# Point mutations in a minibinder against a PAS domain-containing protein

The target is a PAS domain-containing protein with this sequence: MEEVCEQLKPILEESEQAIYVYLDDDHKICNKKFASLLGYSSAMEWSEIQESLLDTCVEDDGSRETLVSAYQNAVESFTGSCIDVTWKKKNGNNVKTKLILVPYIYNNHLFALHFVSKD

The starting design is an 88-residue minibinder: RRRRRRRRRRRRSRRDRREVRRELRELRDLLEEVLDSSGDREEKPRQIRAFLENLFRFIEDNFDDFTDEILDILMEYLREILERLLNN

The two are predicted to dock like this:
């Protein structure tokens, strides 16, 4: 995970799009644009959230179910997804987004790249 | 005198399929430069960066028109580049 983070971080920061990479709740990174989209002060603040991403950052059960299904498809079939997710911001407000989920495998771990665009 | 500013309708962002195919071909060419083992070792970080910047720009430009076919192609390209980047 650390090697992936170090190599990807500079490139993620140059994109105009909000991006996060997720392995699990303890191993995730994002760029500043995604952190700002959700109202966090830095990418590190978001990455260090220990609680469930689904409970902390996702607004409603529909979005949680959609995101879980997309992740299951990535794990079980190695397929990408285009989905809609409503996020819960740090201040309690929400933001509606579209996202593209792209899986990849490194060292027998599946990582999910998420490209996120505000509606 | 008030000038009415006629707001030009933005062209819908439907990308011409020829243009999309051309961009995917260009991405493939950049990827092949990265994968070429006979190339200059010092050029690889630059080549990887160039590929990823163009990949992210392609995703950004085509975000609303992604098909399953395009997703599959991008997943294959991403797998190859990440294997090179992380397994150096």
């Amino acid at each position: 995970m650390e090697e992936v983070c170090e190599q990807l971080k500079p490139i993620l920061e140059e994109s105009e799009q909000a991006i996060y990479v997720y392995l699990d709740d303890d191993h995730k990174i994002c760029n500043k644009k995604f952190a700002s989209l959700l109202g966090y002060s830095s990418a590190m603040e978001w990455s260090e959230i220990q609680e469930s991403l689904l409970d902390t950052c996702v607004e409603d059960d529909g979005s949680r179910e959609t995101l879980v299904s997309a992740y299951q498809n990535a794990v079980e079939s190695f397929t990408g997804s285009c989905i809609d997710v409503t996020w819960k911001k740090k201040n309690g407000n929400n933001v509606k987004t579209k996202l593209i989920l792209v899986p990849y495998i490194y060292n027998n771990h599946l990582f999910a790249l998420h490209f996120v665009s505000k509606d | 005198r008030r000038r009415r500013r006629r707001r030009r309708r933005r062209r819908r962002s439907r990308r011409d399929r020829r243009e999309v195919r051309r961009e995917l071909r260009e991405l493939r060419d950049l990827l092949e430069e990265v994968l070429d083992s006979s190339g200059d070792r010092e050029e690889k970080p630059r080549q990887i960066r160039a590929f990823l910047e163009n990949l992210f720009r392609f995703i950004e430009d085509n975000f609303d028109d992604f098909t399953d076919e395009i997703l599959d192609i991008l997943m294959e390209y991403l797998r190859e580049i990440l294997e090179r980047l992380l397994n150096n």

Every structure and every effect on binding described here is a computational prediction, and none has been measured.

## Round 1: L78->F

With the starting design as the template, L78->F leaves computed binding essentially unchanged. In helix 3 of the binder, leucine rests against the target's strand residues V102 and L113, and phenylalanine meets the same partners. The site appears to have room for a ring without rewarding it, and the template keeps leucine.

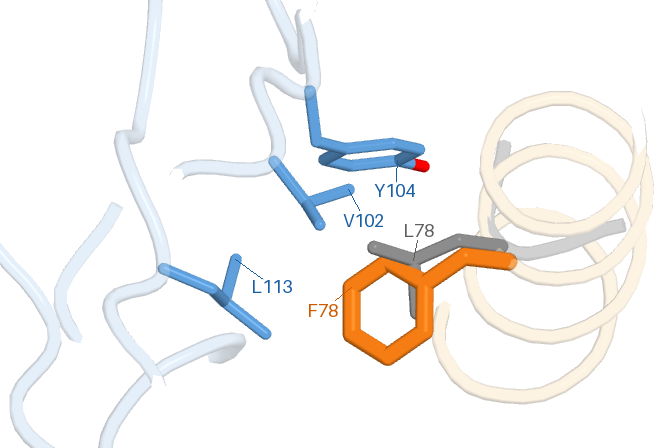
The binder's L78->F beside target V102, Y104 and L113, with the old side chain in gray, the new one in orange and target residues in blue. Each close-up shows one of several predicted models, with close polar atoms joined by dashes; the discussion ignores those that don't recur across predictions.

## Round 2: I59->Y

The predicted effect of I59->Y, in helix 2 of the binder, is neutral. Isoleucine touches target I100 and F115, whereas tyrosine leaves F115 and lies against C82, K98 and I100. The binder shifts, gaining contacts through its P45, L52 and F56 and losing some through its L71 and M75. These changes may roughly cancel, and the mutation is not retained.

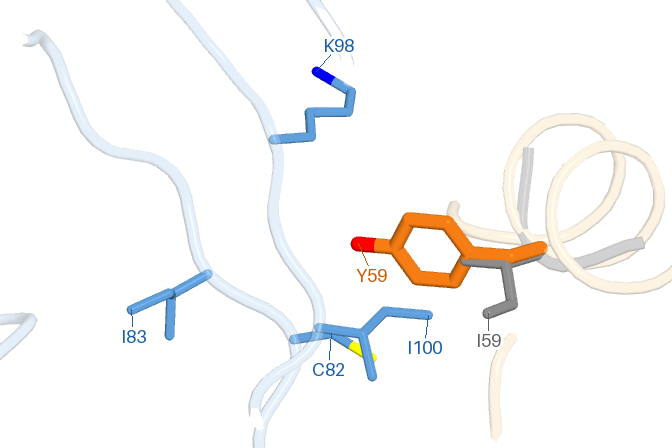
I59->Y near target C82, I83, K98 and I100, with the old binder superimposed on the new pose.

## Round 3: L71->Y

L71->Y is predicted to weaken binding. The leucine, in the binder's helix 3, lies over target G80 and S81, where a loop runs into a strand. With tyrosine, the complex has no reliably predicted arrangement, so no new contacts can be assigned. A large ring may be awkward so near the target's backbone. Leucine stays.

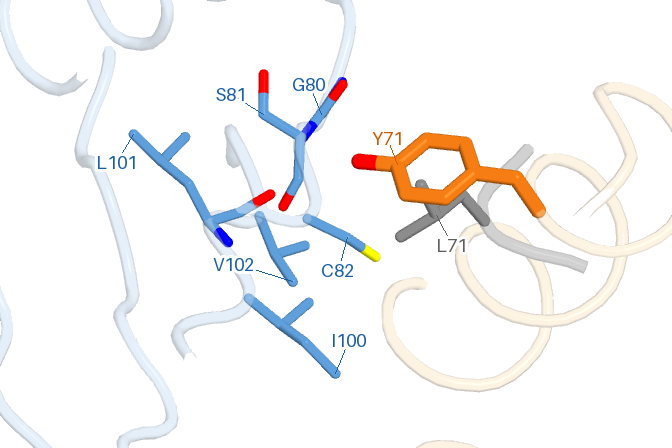
L71->Y with target G80, S81, C82, I100, L101 and V102.

## Round 4: L78->I

Predicted affinity holds steady with L78->I. The isoleucine keeps target V102 but exchanges L113 for F115, while the binder's R79 comes to touch target F78. Together with round 1, this suggests that the site accepts sizeable hydrophobic side chains of different shapes. The template is unchanged.

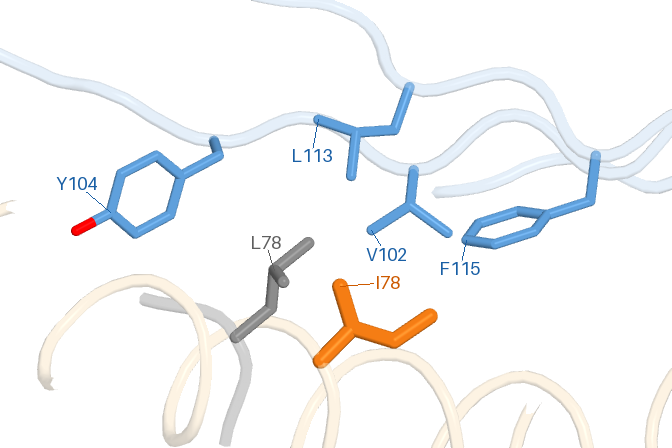
L78->I among target V102, Y104, L113 and F115.

## Round 5: R49->A

R49->A is computed to be neutral. The arginine, in the binder's helix 2, forms a salt bridge with target E14, which alanine can only touch. The pose moves: binder P45 also reaches E14, binder F63 meets target I83, and binder M75 trades target T79 and P103 for I100. The salt bridge seems dispensable, although the rearrangement could mask its loss. The mutation is set aside.

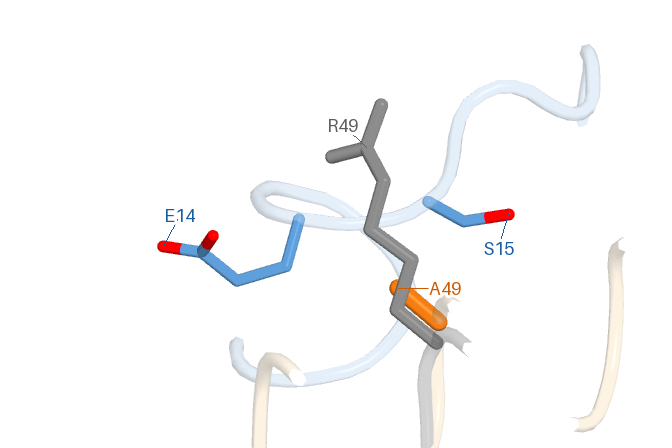
R49->A beside target E14 and S15, with the old binder overlaid on the new pose.

## Round 6: I59->M

Computed binding stays level after I59->M. Methionine contacts target I100 and F115 just as isoleucine does, so a flexible hydrophobic chain seems an adequate substitute. Elsewhere, binder F66 gains target C82, binder R79 touches target F78 and hydrogen-bonds to its backbone, and binder M75 loses target T79. With no net benefit, isoleucine remains.

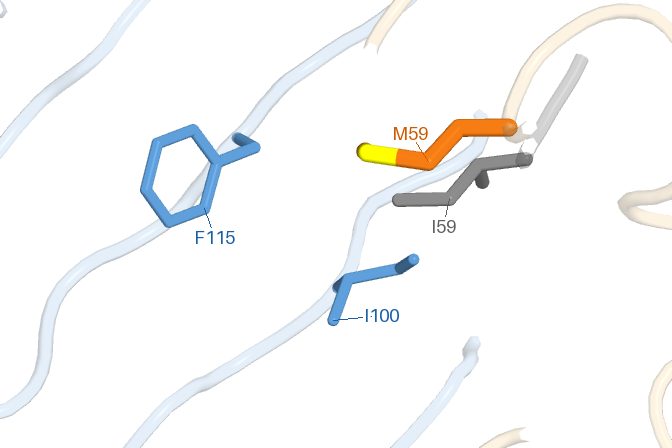
I59->M against target I100 and F115, with the old binder aligned to the new pose.

## Round 7: L71->E

L71->E makes no appreciable difference to predicted affinity. In a shifted pose, glutamate contacts target C82 in place of G80 and S81. The binder's F63, F66 and M75 pick up target I83, C82 and S81, respectively, while M75 leaves T79 and P103. Position 71 therefore seems not to require a hydrophobic residue, provided the binder can adjust. The starting design is still the template.

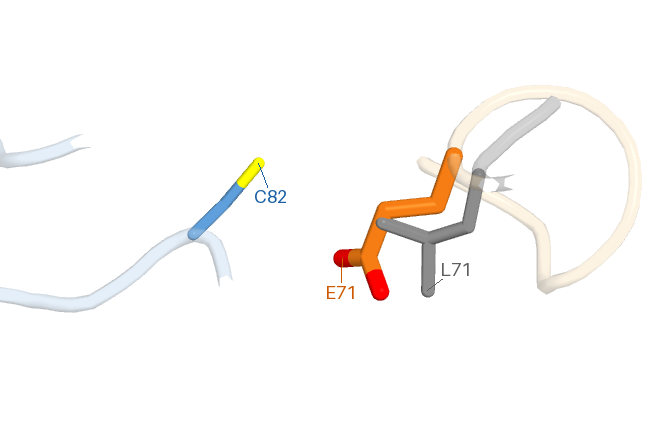
L71->E next to target C82, with the old binder superimposed on the new pose.

## Round 8: E60->H

With E60->H, predicted affinity rises sharply. The glutamate, in the binder's helix 2, has no persistent contact with the target, whereas histidine settles against the target's loop residues E16 and Q17. Binder R49 also gains target I11, and binder F63 gains target V116.

A plausible explanation is that the mutation removes a negative charge near the acidic E16 and supplies a polar ring that can lie against the loop, seating the helix better. This round cannot separate those contributions. The H60 design becomes the template.

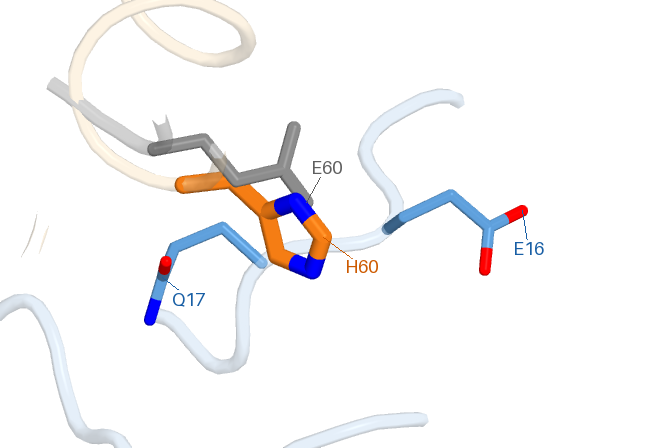
E60->H at target E16 and Q17.

## Round 9: F63->L

On the new template, F63->L is computed to be unfavorable. The phenylalanine, in the binder's helix 2, spans target Q17 and the strand residues K98, L99, I100, F115, V116 and S117. Leucine retains only K98, L99 and S117. Binder L71 gains target I100, but binder R49, H60 and M75 lose target I11, E16 and T79, respectively. The smaller side chain probably cannot fill this broad site or steady the contacts around it, and phenylalanine is kept.

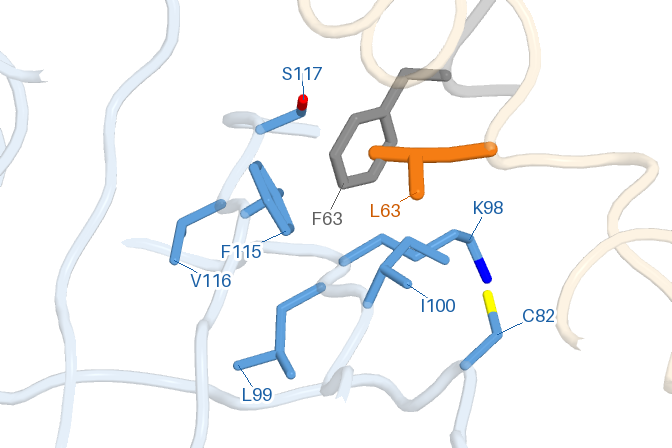
F63->L with target C82, K98, L99, I100, F115, V116 and S117.

## Round 10: E53->T

The predicted effect of E53->T is negligible. In the binder's helix 2, E53 sits close to the like charge of target E14. Threonine removes that pairing and only grazes target I11. Any repulsion may be weak, since solvent can screen charges at the edge of an interface. Removing an acid is thus not always enough, and the template retains E53.

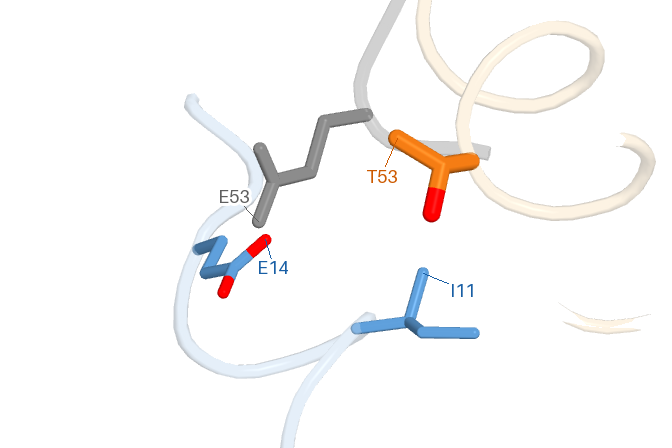
E53->T near target I11 and E14.

## Round 11: L71->Y

When L71->Y is made with H60 present, computed binding goes down steeply. Tyrosine keeps leucine's contacts with target G80 and S81, adds C82 and I100, and hydrogen-bonds to the backbone of S81 and L101. Binder R79 also touches target F78.

These added contacts do not explain the loss. Tyrosine is unfavorable on both templates while glutamate is tolerated on the earlier one, which suggests that the ring's bulk or rigidity matters more than its polarity. The mutation is discarded.

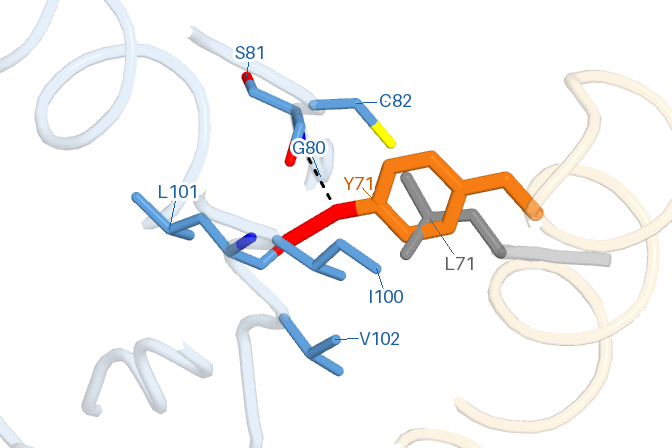
L71->Y on the H60 template, with target G80, S81, C82, I100, L101 and V102.

## Round 12: M75->F

M75->F has a negative predicted effect. From the binder's helix 3, methionine reaches target F78 and T79 in a loop and V102 and P103 in a strand. Phenylalanine keeps only V102 of these and turns to G80 and I100, while binder L71 moves from target G80 and S81 to I100. Binder R79 gains target F78. A flexible chain probably follows this uneven surface better than a rigid ring, which also seems to displace its neighbor. Methionine stays.

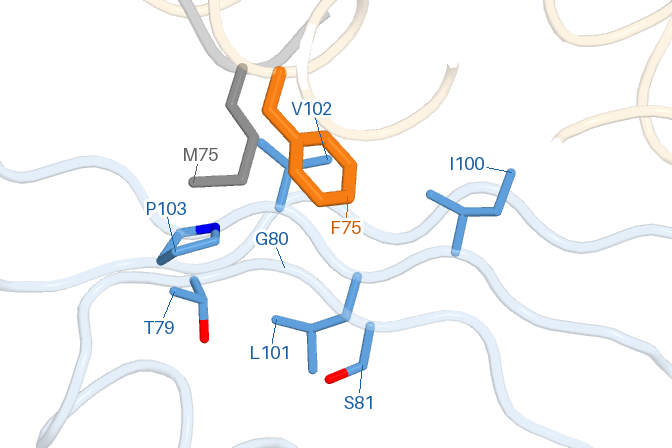
M75->F with target T79, G80, S81, I100, L101, V102 and P103.

## Round 13: R49->Y

R49->Y is predicted neither to strengthen nor to weaken binding. In this template, the binder's arginine leans on I11 in a target helix. Tyrosine preserves that contact and adds a hydrogen bond to the backbone of I11. Since alanine is also neutral on the earlier template, position 49 appears permissive. Arginine is left in place.

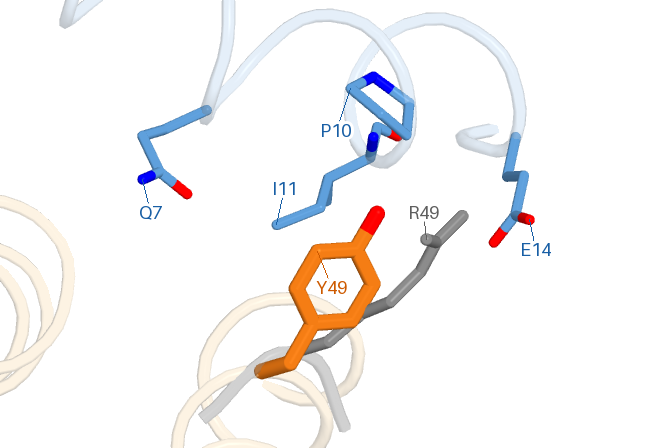
R49->Y alongside target Q7, P10, I11 and E14.

## Round 14: L78->A

Predicted affinity falls substantially with L78->A. Alanine loses target V102 and L113 and, as the binder shifts, touches the target's F78 instead. Binder L82 and E83 both let go of target Y104, and binder F56 leaves target S15. New contacts made by binder L52, M75 and R79 do not compensate.

Leucine, isoleucine and phenylalanine all serve at this position, so the likely requirement is hydrophobic volume, which a methyl group cannot supply. The template keeps L78.

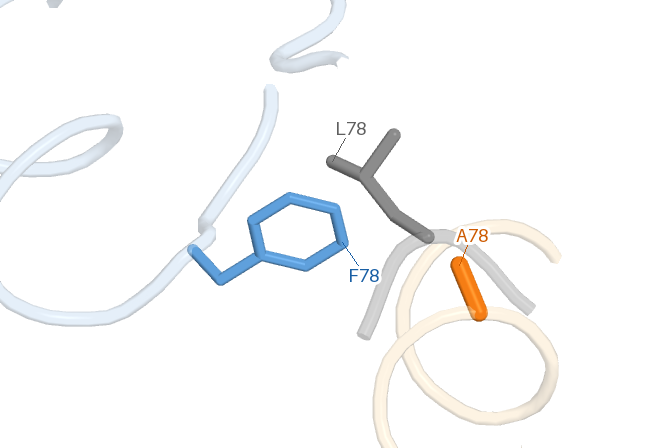
The binder's L78->A near the target's F78, with the old binder overlaid on the new pose.

## Round 15: I59->Y

In the presence of H60, I59->Y is computed to be strongly unfavorable. Isoleucine contacts target F115, whereas tyrosine goes to C82 and I100, and the pose moves. Binder R49 and F56 leave target I11 for E14 and Q17, respectively. Binder H60 gains a hydrogen bond to target S117, and binder E53 draws away from target E14.

The same mutation is neutral in round 2, where it also shifts the binder. Displacing helix 2 may cost more once that helix is well seated, so tolerance on one template need not transfer to another. Isoleucine is retained.

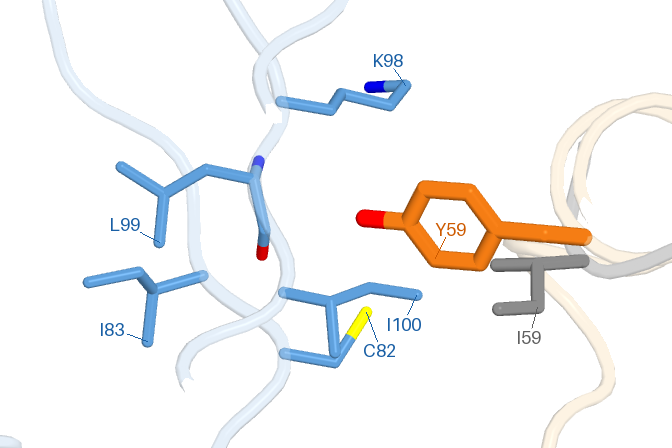
I59->Y with target C82, I83, K98, L99 and I100, the old binder being aligned to the new pose.

## Round 16: E83->Q

E83->Q leaves predicted affinity about where it is. The glutamate, late in the binder's helix 3, makes a backbone hydrogen bond to Y104 on a target strand. Glutamine, similar in length but uncharged, holds no lasting contact with the target. That bond alone seems to contribute little, and the mutation is not adopted.

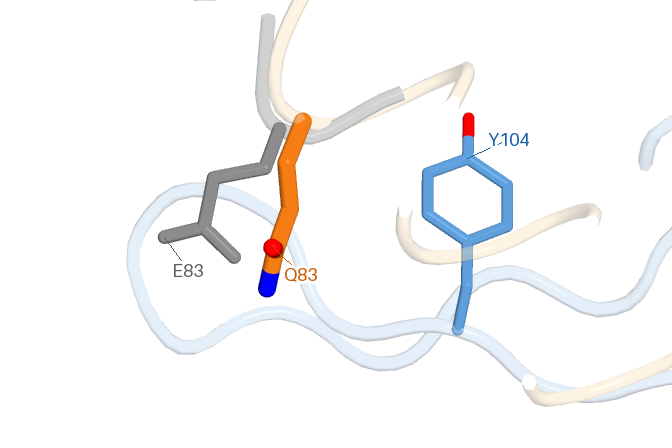
E83->Q beside target Y104.

## Round 17: E83->D

E83->D is predicted to strengthen binding. Aspartate keeps the backbone hydrogen bond to target Y104 and adds a side-chain hydrogen bond to the same residue. The binder's terminal N88 also engages, hydrogen-bonding to target Y104 and the backbone of I105 and resting against Y106.

Glutamate and glutamine perform alike, so the advantage probably comes from the shorter side chain, which may place its carboxylate well for the tyrosine and help the C-terminus settle. The mutation is carried forward.

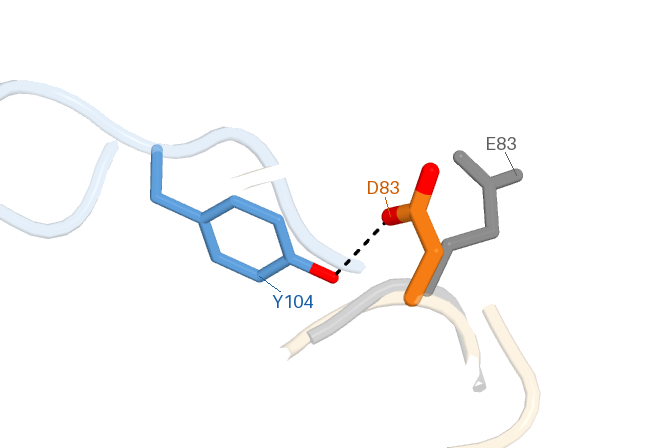
E83->D beside target Y104.

## The resulting design

The best design combines E60->H and E83->D. Its computed binding is far above that of the starting design, and its interface is predicted with confidence.

Its sequence is: RRRRRRRRRRRRSRRDRREVRRELRELRDLLEEVLDSSGDREEKPRQIRAFLENLFRFIHDNFDDFTDEILDILMEYLREILDRLLNN

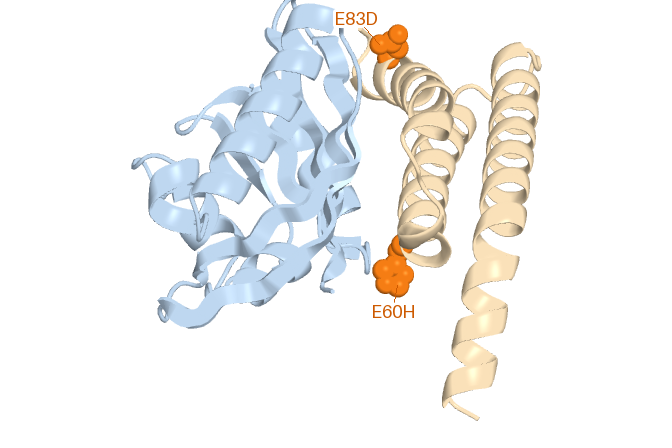
The whole final complex, with the target in pale blue, the binder in pale orange and the side chains that differ from the start as orange spheres.

## What the target asks of a binder

The predictions favor a hydrophobic core laid across the target's strands by helices 2 and 3. On the binder, this means a broad aromatic ring at position 63 over target I100, F115 and their neighbors, and a flexible methionine at 75 between the target's F78 loop and P103. Position 78 needs a sizeable hydrophobe against target V102, and position 59 is suited by an aliphatic residue against target F115. Binder F56, L82 and L86 also make extensive modelled contacts, but their importance is untested.

The predicted gains lie around this core, with histidine at binder position 60 against target E16 and Q17, and aspartate at 83 hydrogen-bonding to target Y104. Binder positions 49 and 53 tolerate the substitutions tried, and neither the salt bridge nor the like-charge pairing with target E14 appears decisive.

The predictions disfavor shrinking binder F63 to leucine or L78 to alanine. They also disfavor tyrosine at 71, phenylalanine at 75 and, once H60 is present, tyrosine at 59. Extra contacts alone are a poor guide, and side chains that fit without disturbing the pose or their neighbors generally look the safer choice.